# A nanobody against a clostridial YlbF family regulator

A tyrosine stands on one of the target's helices, with an arginine beside it and another a turn further along. What should a binder offer a surface that mixes aromatic rings with charge? Our target is a YlbF family regulator from Clostridia, possibly a single domain of it, and our binder is a nanobody of 124 residues.

Target sequence: MSVSERAYELAKTLRESEEYRKYAEAKEKLQKDEENANMLQEFRRKQIELQIAEMAGEDIENCLEQLESIYQVLSMNPVVNEFLTAEYRLARLMTDVNRIIGEALDLWIDLDYVKKYMN

Starting nanobody: QVQLVESGGGLVQTGDSLRLSCAASGRTGLVYLMGWFRQAPGKERELVAAIYSVNGDTYYADFAKGRFTISRDNAKNMLYLRMSSLKPEDTAVYYCAATFNPIFSSSAESYSYWGQGTQVTVSS

Here is the predicted structure of the unmutated complex.
């Protein structure tokens, strides 16, 4: 079986996972109410603004105050909270998948061997 | 701005337990993800455990599962790492880290705020 065929099998398994199912369900609930979806979108836009301001070395105090205000409202919204939780758990799963793949690739480079002969 | 100060490191023996603490101050209301990283001599920082502020969900690196417990006290703005069954390979500087980004990441580059670190040394 080719690498591509194995990758499609992995994608299918991920799509069938509890993490993805909960994410898709929470996303659908979020999208049913435009106010909830817009609230989250505003929050993410402000996070990007914060990142840009930090990279530019600008004063971020006003951006942080705005983010705090938005978060207070978001954290009280059960639909948004459910989505953020599901997104977090899916990202956690993807981190594990990426770690497994990364460790397998490192098996092609024997770092203990290199350290042994370079030290 | 978020300030992080670690404490609780020290010299212990194989099999011992140790609890690390991290005091957070400043704009802690925006911290969505906090975690513990460790850095052994000559190695890169690696995630040990993380906790999501919204609901307290946790993540553990494989080496930490079953031995380490991350927890957070929101009222005190404290993050903890209880380490049990310690091994010499757990010897490292342990760092508390935080980010405003609600999306999980195990990469050190995704965390904006760092403590100065606390040394944990596990002797044979």

Every structure and binding change here is a computational prediction, not an observation. Residues are numbered sequentially along each chain, without an antibody numbering scheme. Each candidate makes one swap in the best design so far, the incumbent, and is compared with it. We begin with a nanobody that the model cannot place confidently on the target.

## 1. Ile103His

Is Ile103His harmful or helpful to the complex? The binder's Ile103 lies in CDR3, the third binding loop, and has no contacts we can trust yet.

Neither: predicted binding is about the same. The placement stays uncertain with the more polar histidine, so we have no interface to interpret. The starting design remains the incumbent.

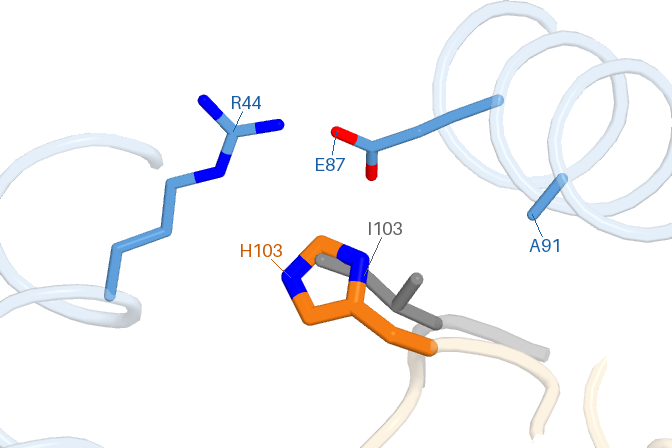
Ile103His near target Arg44, Glu87 and Ala91, with the old side chain in gray, the new one in orange and target residues in blue. The close-ups each come from a single predicted structure, whose polar contacts are dashed; only those that persist from model to model count as bonds in the text.

## 2. Tyr32Asp

How would Tyr32Asp change engagement with the target? Here a small acid replaces a CDR1 aromatic ring whose partners are unknown.

Predicted engagement is essentially unchanged. Aspartate does not settle the nanobody into a dependable position, and Tyr32 stays.

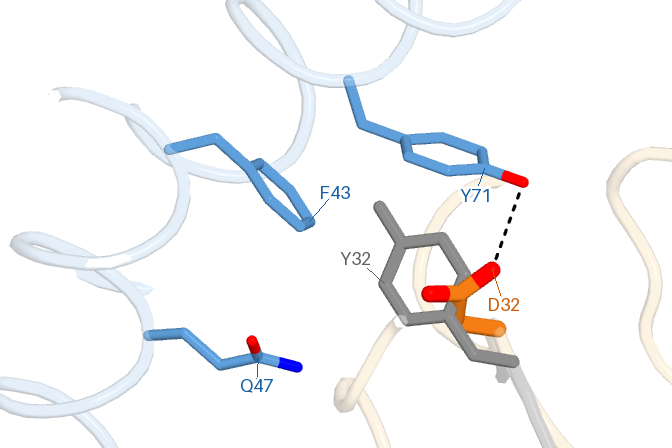
Tyr32Asp with target Phe43, Gln47 and Tyr71.

## 3. Gly29Ser

How does Gly29Ser stack up against the incumbent? Gly29, also in CDR1, has no side chain and no established partner.

The two are roughly level in predicted binding. Serine adds a hydroxyl and usually restricts the backbone somewhat, but the docking remains unresolved. Glycine stays.

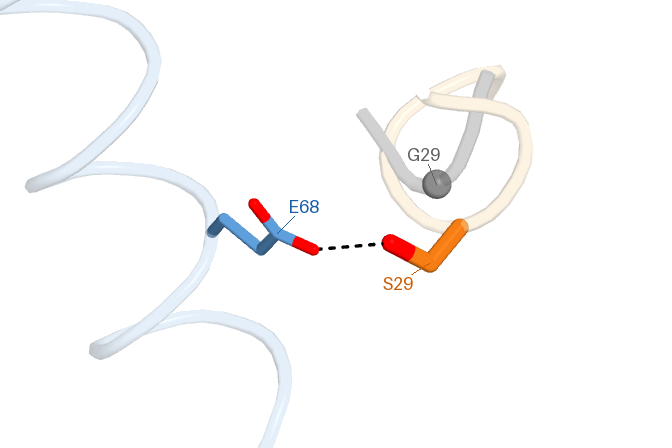
Gly29Ser with target Glu68.

## 4. Ser106Thr

Is Ser106Thr a neutral change? It adds a methyl group to a CDR3 serine that we cannot yet locate against the target.

Yes, the prediction is neutral. The model still finds no reliable arrangement, and we continue with the starting design.

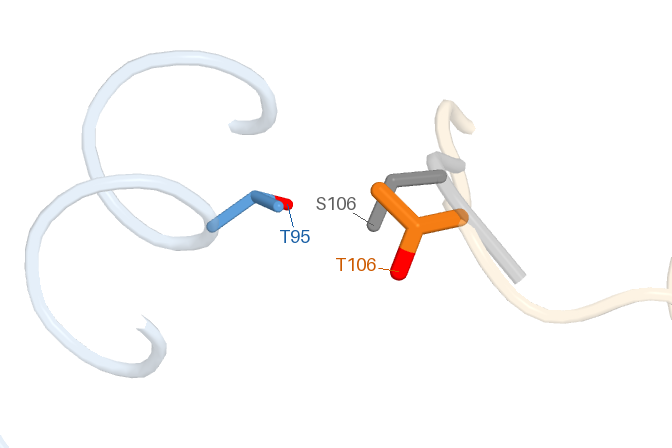
Ser106Thr with target Thr95.

## 5. Tyr32Phe

Do we keep or toss Tyr32Phe? This swap preserves the CDR1 ring and removes its hydroxyl. The tyrosine still has no trustworthy contacts.

Keep it: predicted binding improves greatly, and this candidate becomes the incumbent. The nanobody now has a defined position, with Phe32 nestled against the target's Phe43 and Tyr71. Since neither tyrosine nor aspartate achieves this, we can infer that the patch prefers a wholly nonpolar ring. Burying a polar group without a partner is costly.

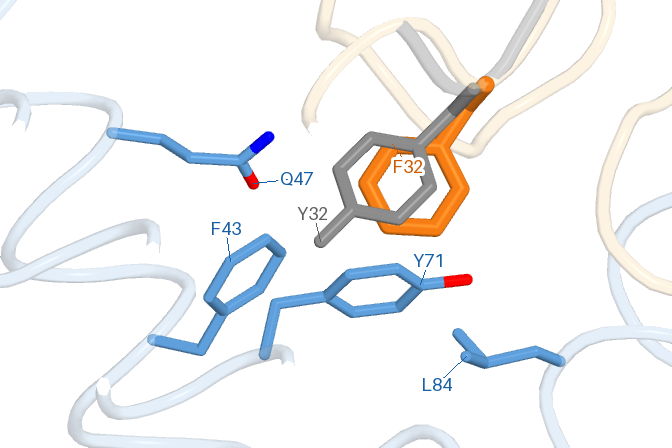
Tyr32Phe with target Phe43, Gln47, Tyr71 and Leu84.

## 6. Arg27Met

Does Arg27Met help or harm the complex? In CDR1, Arg27 forms salt bridges with the target's Glu61 and Glu68 and lies against Leu64 and Glu68.

It is predicted to harm it. Met27 holds no lasting contact, although the binder's Pro102 now touches target Gln47. Methionine is long and flexible but uncharged, so the likely cost is the lost pairing with this acidic stretch of helix. Arg27 stays.

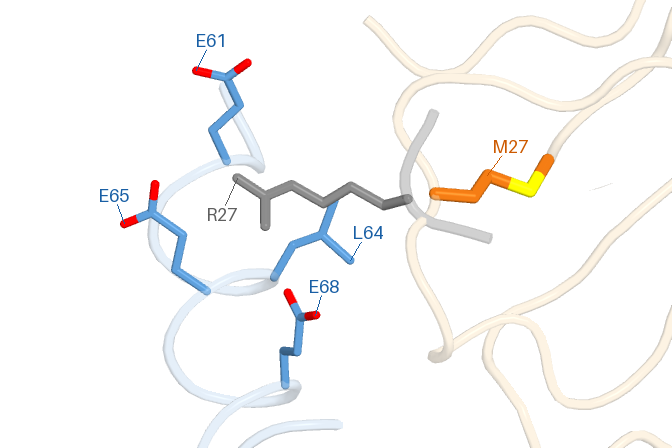
Arg27Met with target Glu61, Leu64, Glu65 and Glu68.

## 7. Asp57Glu

What would Asp57Glu do to engagement? Asp57, in CDR2, makes a salt bridge with the target's Arg89. Glutamate carries the same charge one carbon further out.

It strengthens predicted engagement, and the incumbent takes on Glu57. The new side chain pairs with Arg92 as well as Arg89. Extra reach plausibly helps in this design, letting one acid serve arginines on neighboring helical turns.

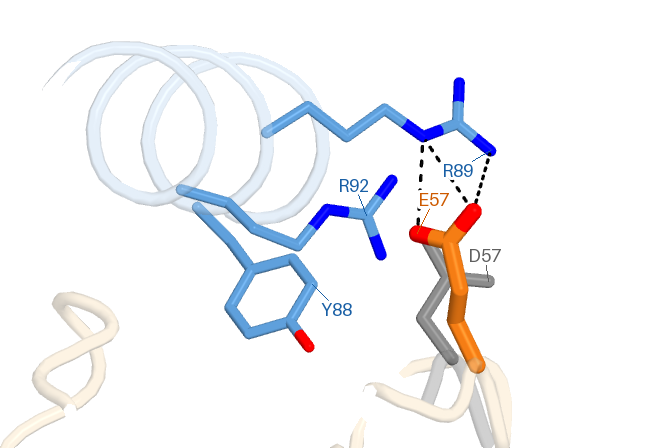
Asp57Glu with target Tyr88, Arg89 and Arg92.

## 8. Tyr52His

Where does Tyr52His stand against the incumbent? The CDR2 residue Tyr52 rests on the target's Leu84 and Tyr88 and hydrogen-bonds to the backbone of Leu84.

It falls far behind in predicted binding, so Tyr52 stays. His52 retains Tyr88 but loses Leu84, hydrogen bond included. Elsewhere, binder Pro102 moves from target Leu84 to Phe43, binder Leu30 gains target Tyr71, and binder Glu109 leaves target Tyr113. Histidine is probably too short to both fill the space and reach the backbone. Notice that a hydroxyl, unwelcome at binder position 32, has a partner here.

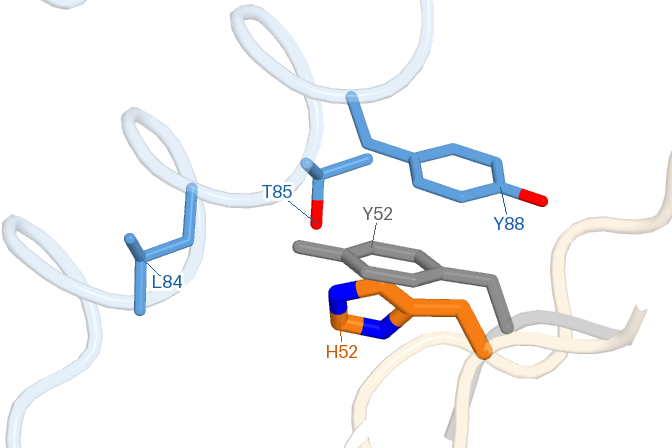
Tyr52His with target Leu84, Thr85 and Tyr88.

## 9. Ser110Thr

Is Ser110Thr neutral for binding? Ser110, in CDR3, hydrogen-bonds to the target's Lys116, and threonine also carries a hydroxyl.

Yes, as far as the model can tell. Thr110 has no persistent contact, while the binder's Ser105 picks up a hydrogen bond to target Asp112. These bonds may offset each other, or both may be worth little. The incumbent keeps Ser110.

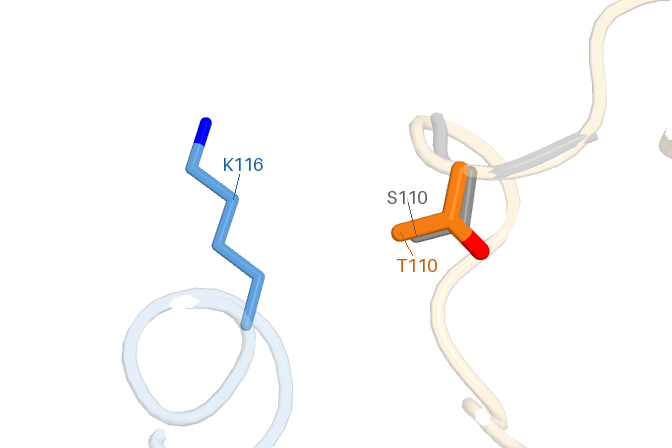
Ser110Thr with target Lys116.

## 10. Leu30Ile

Should Leu30Ile be kept or tossed? Leu30, in CDR1, sits against the target's Leu67 and Glu68. Isoleucine is the same size but branches nearer the backbone.

Toss it, because predicted binding worsens. Ile30 keeps those neighbors and adds Tyr71, while a distant salt bridge between binder Asp62 and target Arg99 disappears. The local contacts do not explain the decline. Perhaps the different branching nudges the whole nanobody out of its preferred position.

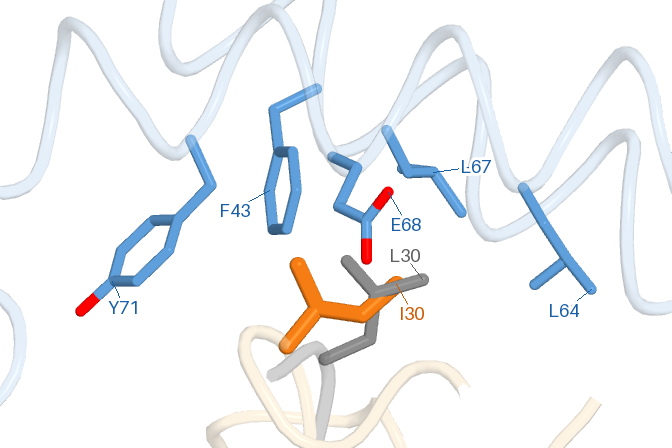
Leu30Ile with target Phe43, Leu64, Leu67, Glu68 and Tyr71.

## 11. Pro102Ser

Is Pro102Ser harmful or helpful? Pro102 constrains the CDR3 backbone and leans on the target's Leu84.

Helpful, by the prediction, and Ser102 joins the incumbent. Serine gives up Leu84 and hydrogen-bonds to the target's Arg44. The gain may come from that polar partnership, from a less constrained loop, or from both, since this swap cannot separate them.

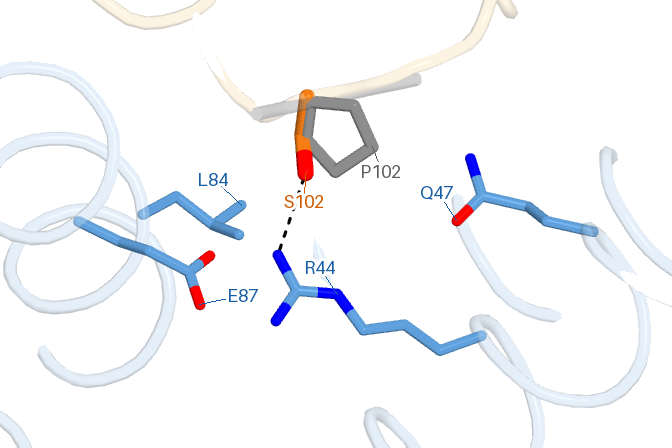
Pro102Ser with target Arg44, Gln47, Leu84 and Glu87.

## 12. Gly29Ser

How would Gly29Ser affect engagement now that the nanobody has a defined position? Gly29 only grazes the target's Tyr71.

It leaves predicted engagement about where it was. Ser29 brushes Glu68 and Tyr71 without taking hold of either, which suggests a position on the margin of the interface. Glycine again stays.

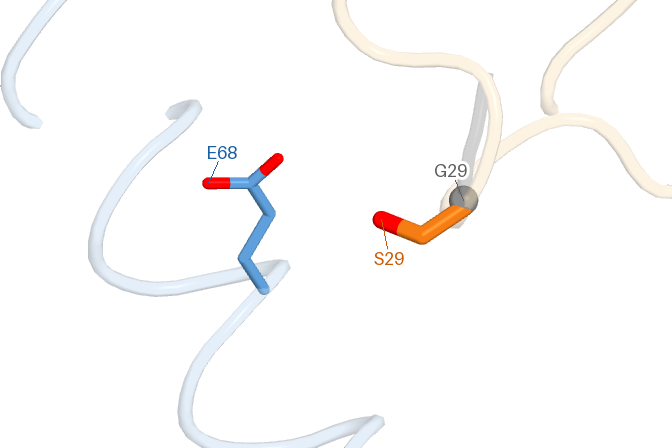
Gly29Ser with target Glu68.

## 13. Ser106Glu

How does Ser106Glu compare with the incumbent? The CDR3 serine makes only glancing contact with the target's Thr95 and Asp112, and the swap brings length and negative charge.

They come out roughly level in predicted binding. Glu106 rests against Thr95 and forms a salt bridge with target Arg99, while binder Glu109 loses touch with target Tyr113. A new salt bridge need not be a net gain, since its charges must shed water to pair, and that may apply here. Ser106 stays.

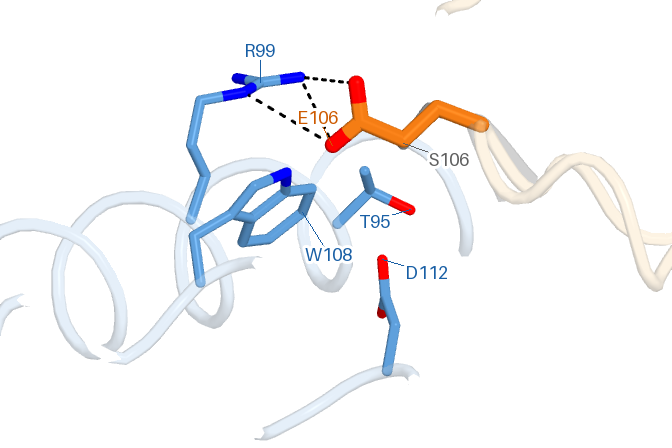
Ser106Glu with target Thr95, Arg99, Trp108 and Asp112.

## 14. Phe104Leu

Is Phe104Leu a neutral swap? Phe104, in CDR3, spreads across the target's Tyr88, Ala91, Arg92 and Thr95. Leucine is also hydrophobic, but smaller.

No, it is strongly detrimental to predicted binding. Leu104 reaches Tyr88 and Arg92 but loses Ala91 and Thr95. The binder's Tyr59 gains contact with target Thr95 and a hydrogen bond to Asp96, without making up the loss. This surface seems to need a broad, flat ring, and Phe104 stays.

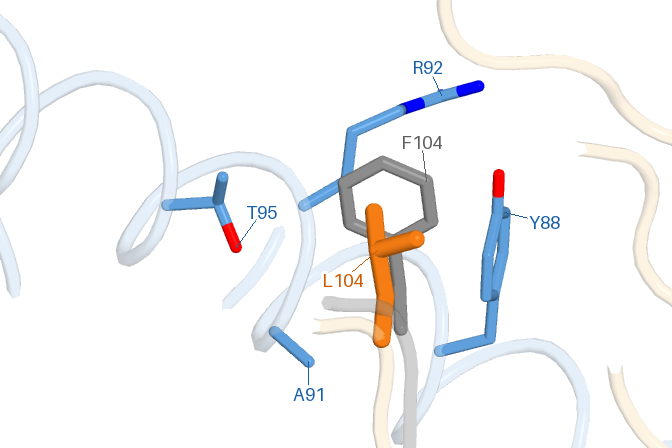
Phe104Leu with target Tyr88, Ala91, Arg92 and Thr95.

## 15. Leu33Gln

Keep or toss Leu33Gln? Leu33, in CDR1, touches the target's Tyr88, and the swap replaces its hydrocarbon tip with a polar amide.

Keep: predicted binding improves, and Gln33 enters the incumbent. Glutamine lies against the same Tyr88, so the contacts leave the gain unexplained. An amide might suit a partly water-exposed spot beside the ring, but that is conjecture.

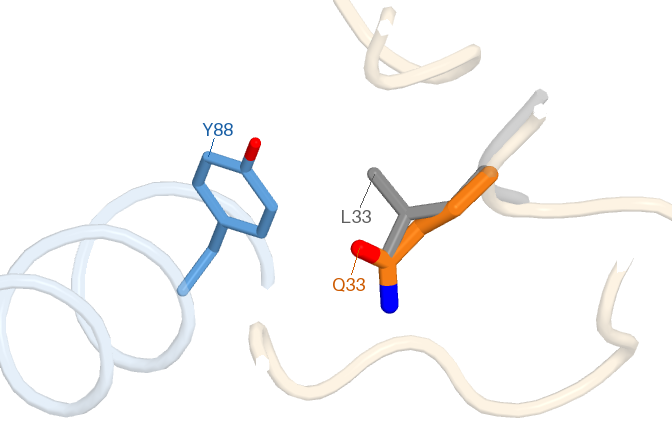
Leu33Gln with target Tyr88.

## 16. Glu57Asp

Does returning to aspartate with Glu57Asp hurt or help? In CDR2, Glu57 now lies along the target's Arg89 and forms salt bridges with Arg89 and Arg92.

Neither: the predicted effect is roughly neutral, and Glu57 stays. Asp57 pairs only with Arg89, but the backbone of binder Thr58 gains a hydrogen bond to Arg92, which may compensate. Binder positions 33 and 102 have changed since we first compared these acids, so glutamate's advantage appears to depend on the rest of the design.

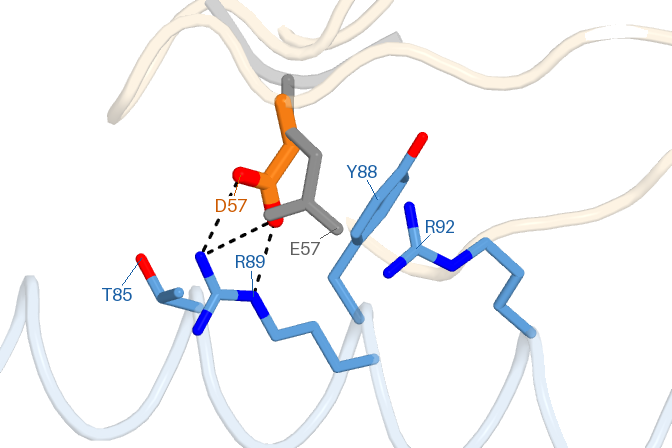
Glu57Asp with target Thr85, Tyr88, Arg89 and Arg92.

## 17. Glu109Ser

How would Glu109Ser alter engagement? In the present incumbent, this CDR3 glutamate has no consistent partner on the target.

Predicted engagement hardly moves. Serine finds no partner either, so the position probably contributes little, and Glu109 stays.

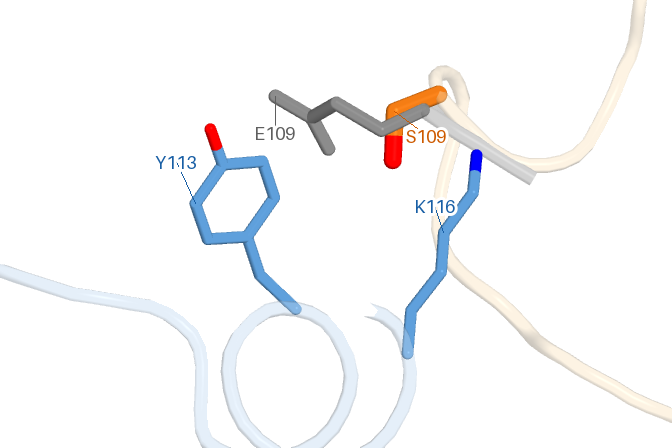
Glu109Ser with target Tyr113 and Lys116.

## What does this target want?

The best design carries Tyr32Phe, Leu33Gln, Asp57Glu and Pro102Ser. Its predicted binding is far better than that of the starting nanobody, and its interface is modelled with confidence.

Final nanobody: QVQLVESGGGLVQTGDSLRLSCAASGRTGLVFQMGWFRQAPGKERELVAAIYSVNGETYYADFAKGRFTISRDNAKNMLYLRMSSLKPEDTAVYYCAATFNSIFSSSAESYSYWGQGTQVTVSS

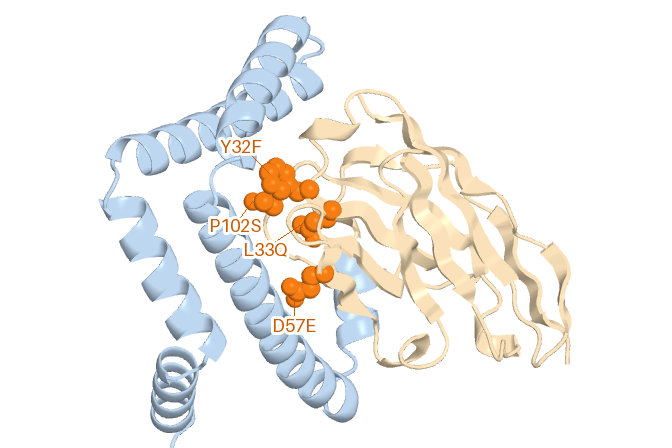
The whole final complex, with the target in pale blue, the binder in pale orange and the side chains that differ from the start as orange spheres.

The predictions favor aromatic rings matched closely to their patches of helix. The target's Phe43 and Tyr71 take a phenylalanine at binder position 32. Around the target's Tyr88, binder position 52 wants a tyrosine that reaches the Leu84 backbone, position 104 wants a phenylalanine that extends to Ala91 and Thr95, and position 33 does better with glutamine than leucine.

Around those rings, the predictions favor complementary polar groups: binder Arg27 facing target Glu61 and Glu68, an acid at binder position 57 facing target Arg89 and Arg92, and binder Ser102 beside target Arg44. The binder's Gln1, Val54, Tyr59, Phe100 and Ile103 also touch the target, though their contributions to this interface are untested. Binder positions 29, 106, 109 and 110 tolerate the swaps tried without a predicted gain.

On the binder, the predictions argue against shrinking the rings at 52 and 104, placing a polar group at 32, removing the charge at 27, or trading Leu30 for isoleucine. They favor shape and chemistry that fit each patch over simply adding contacts.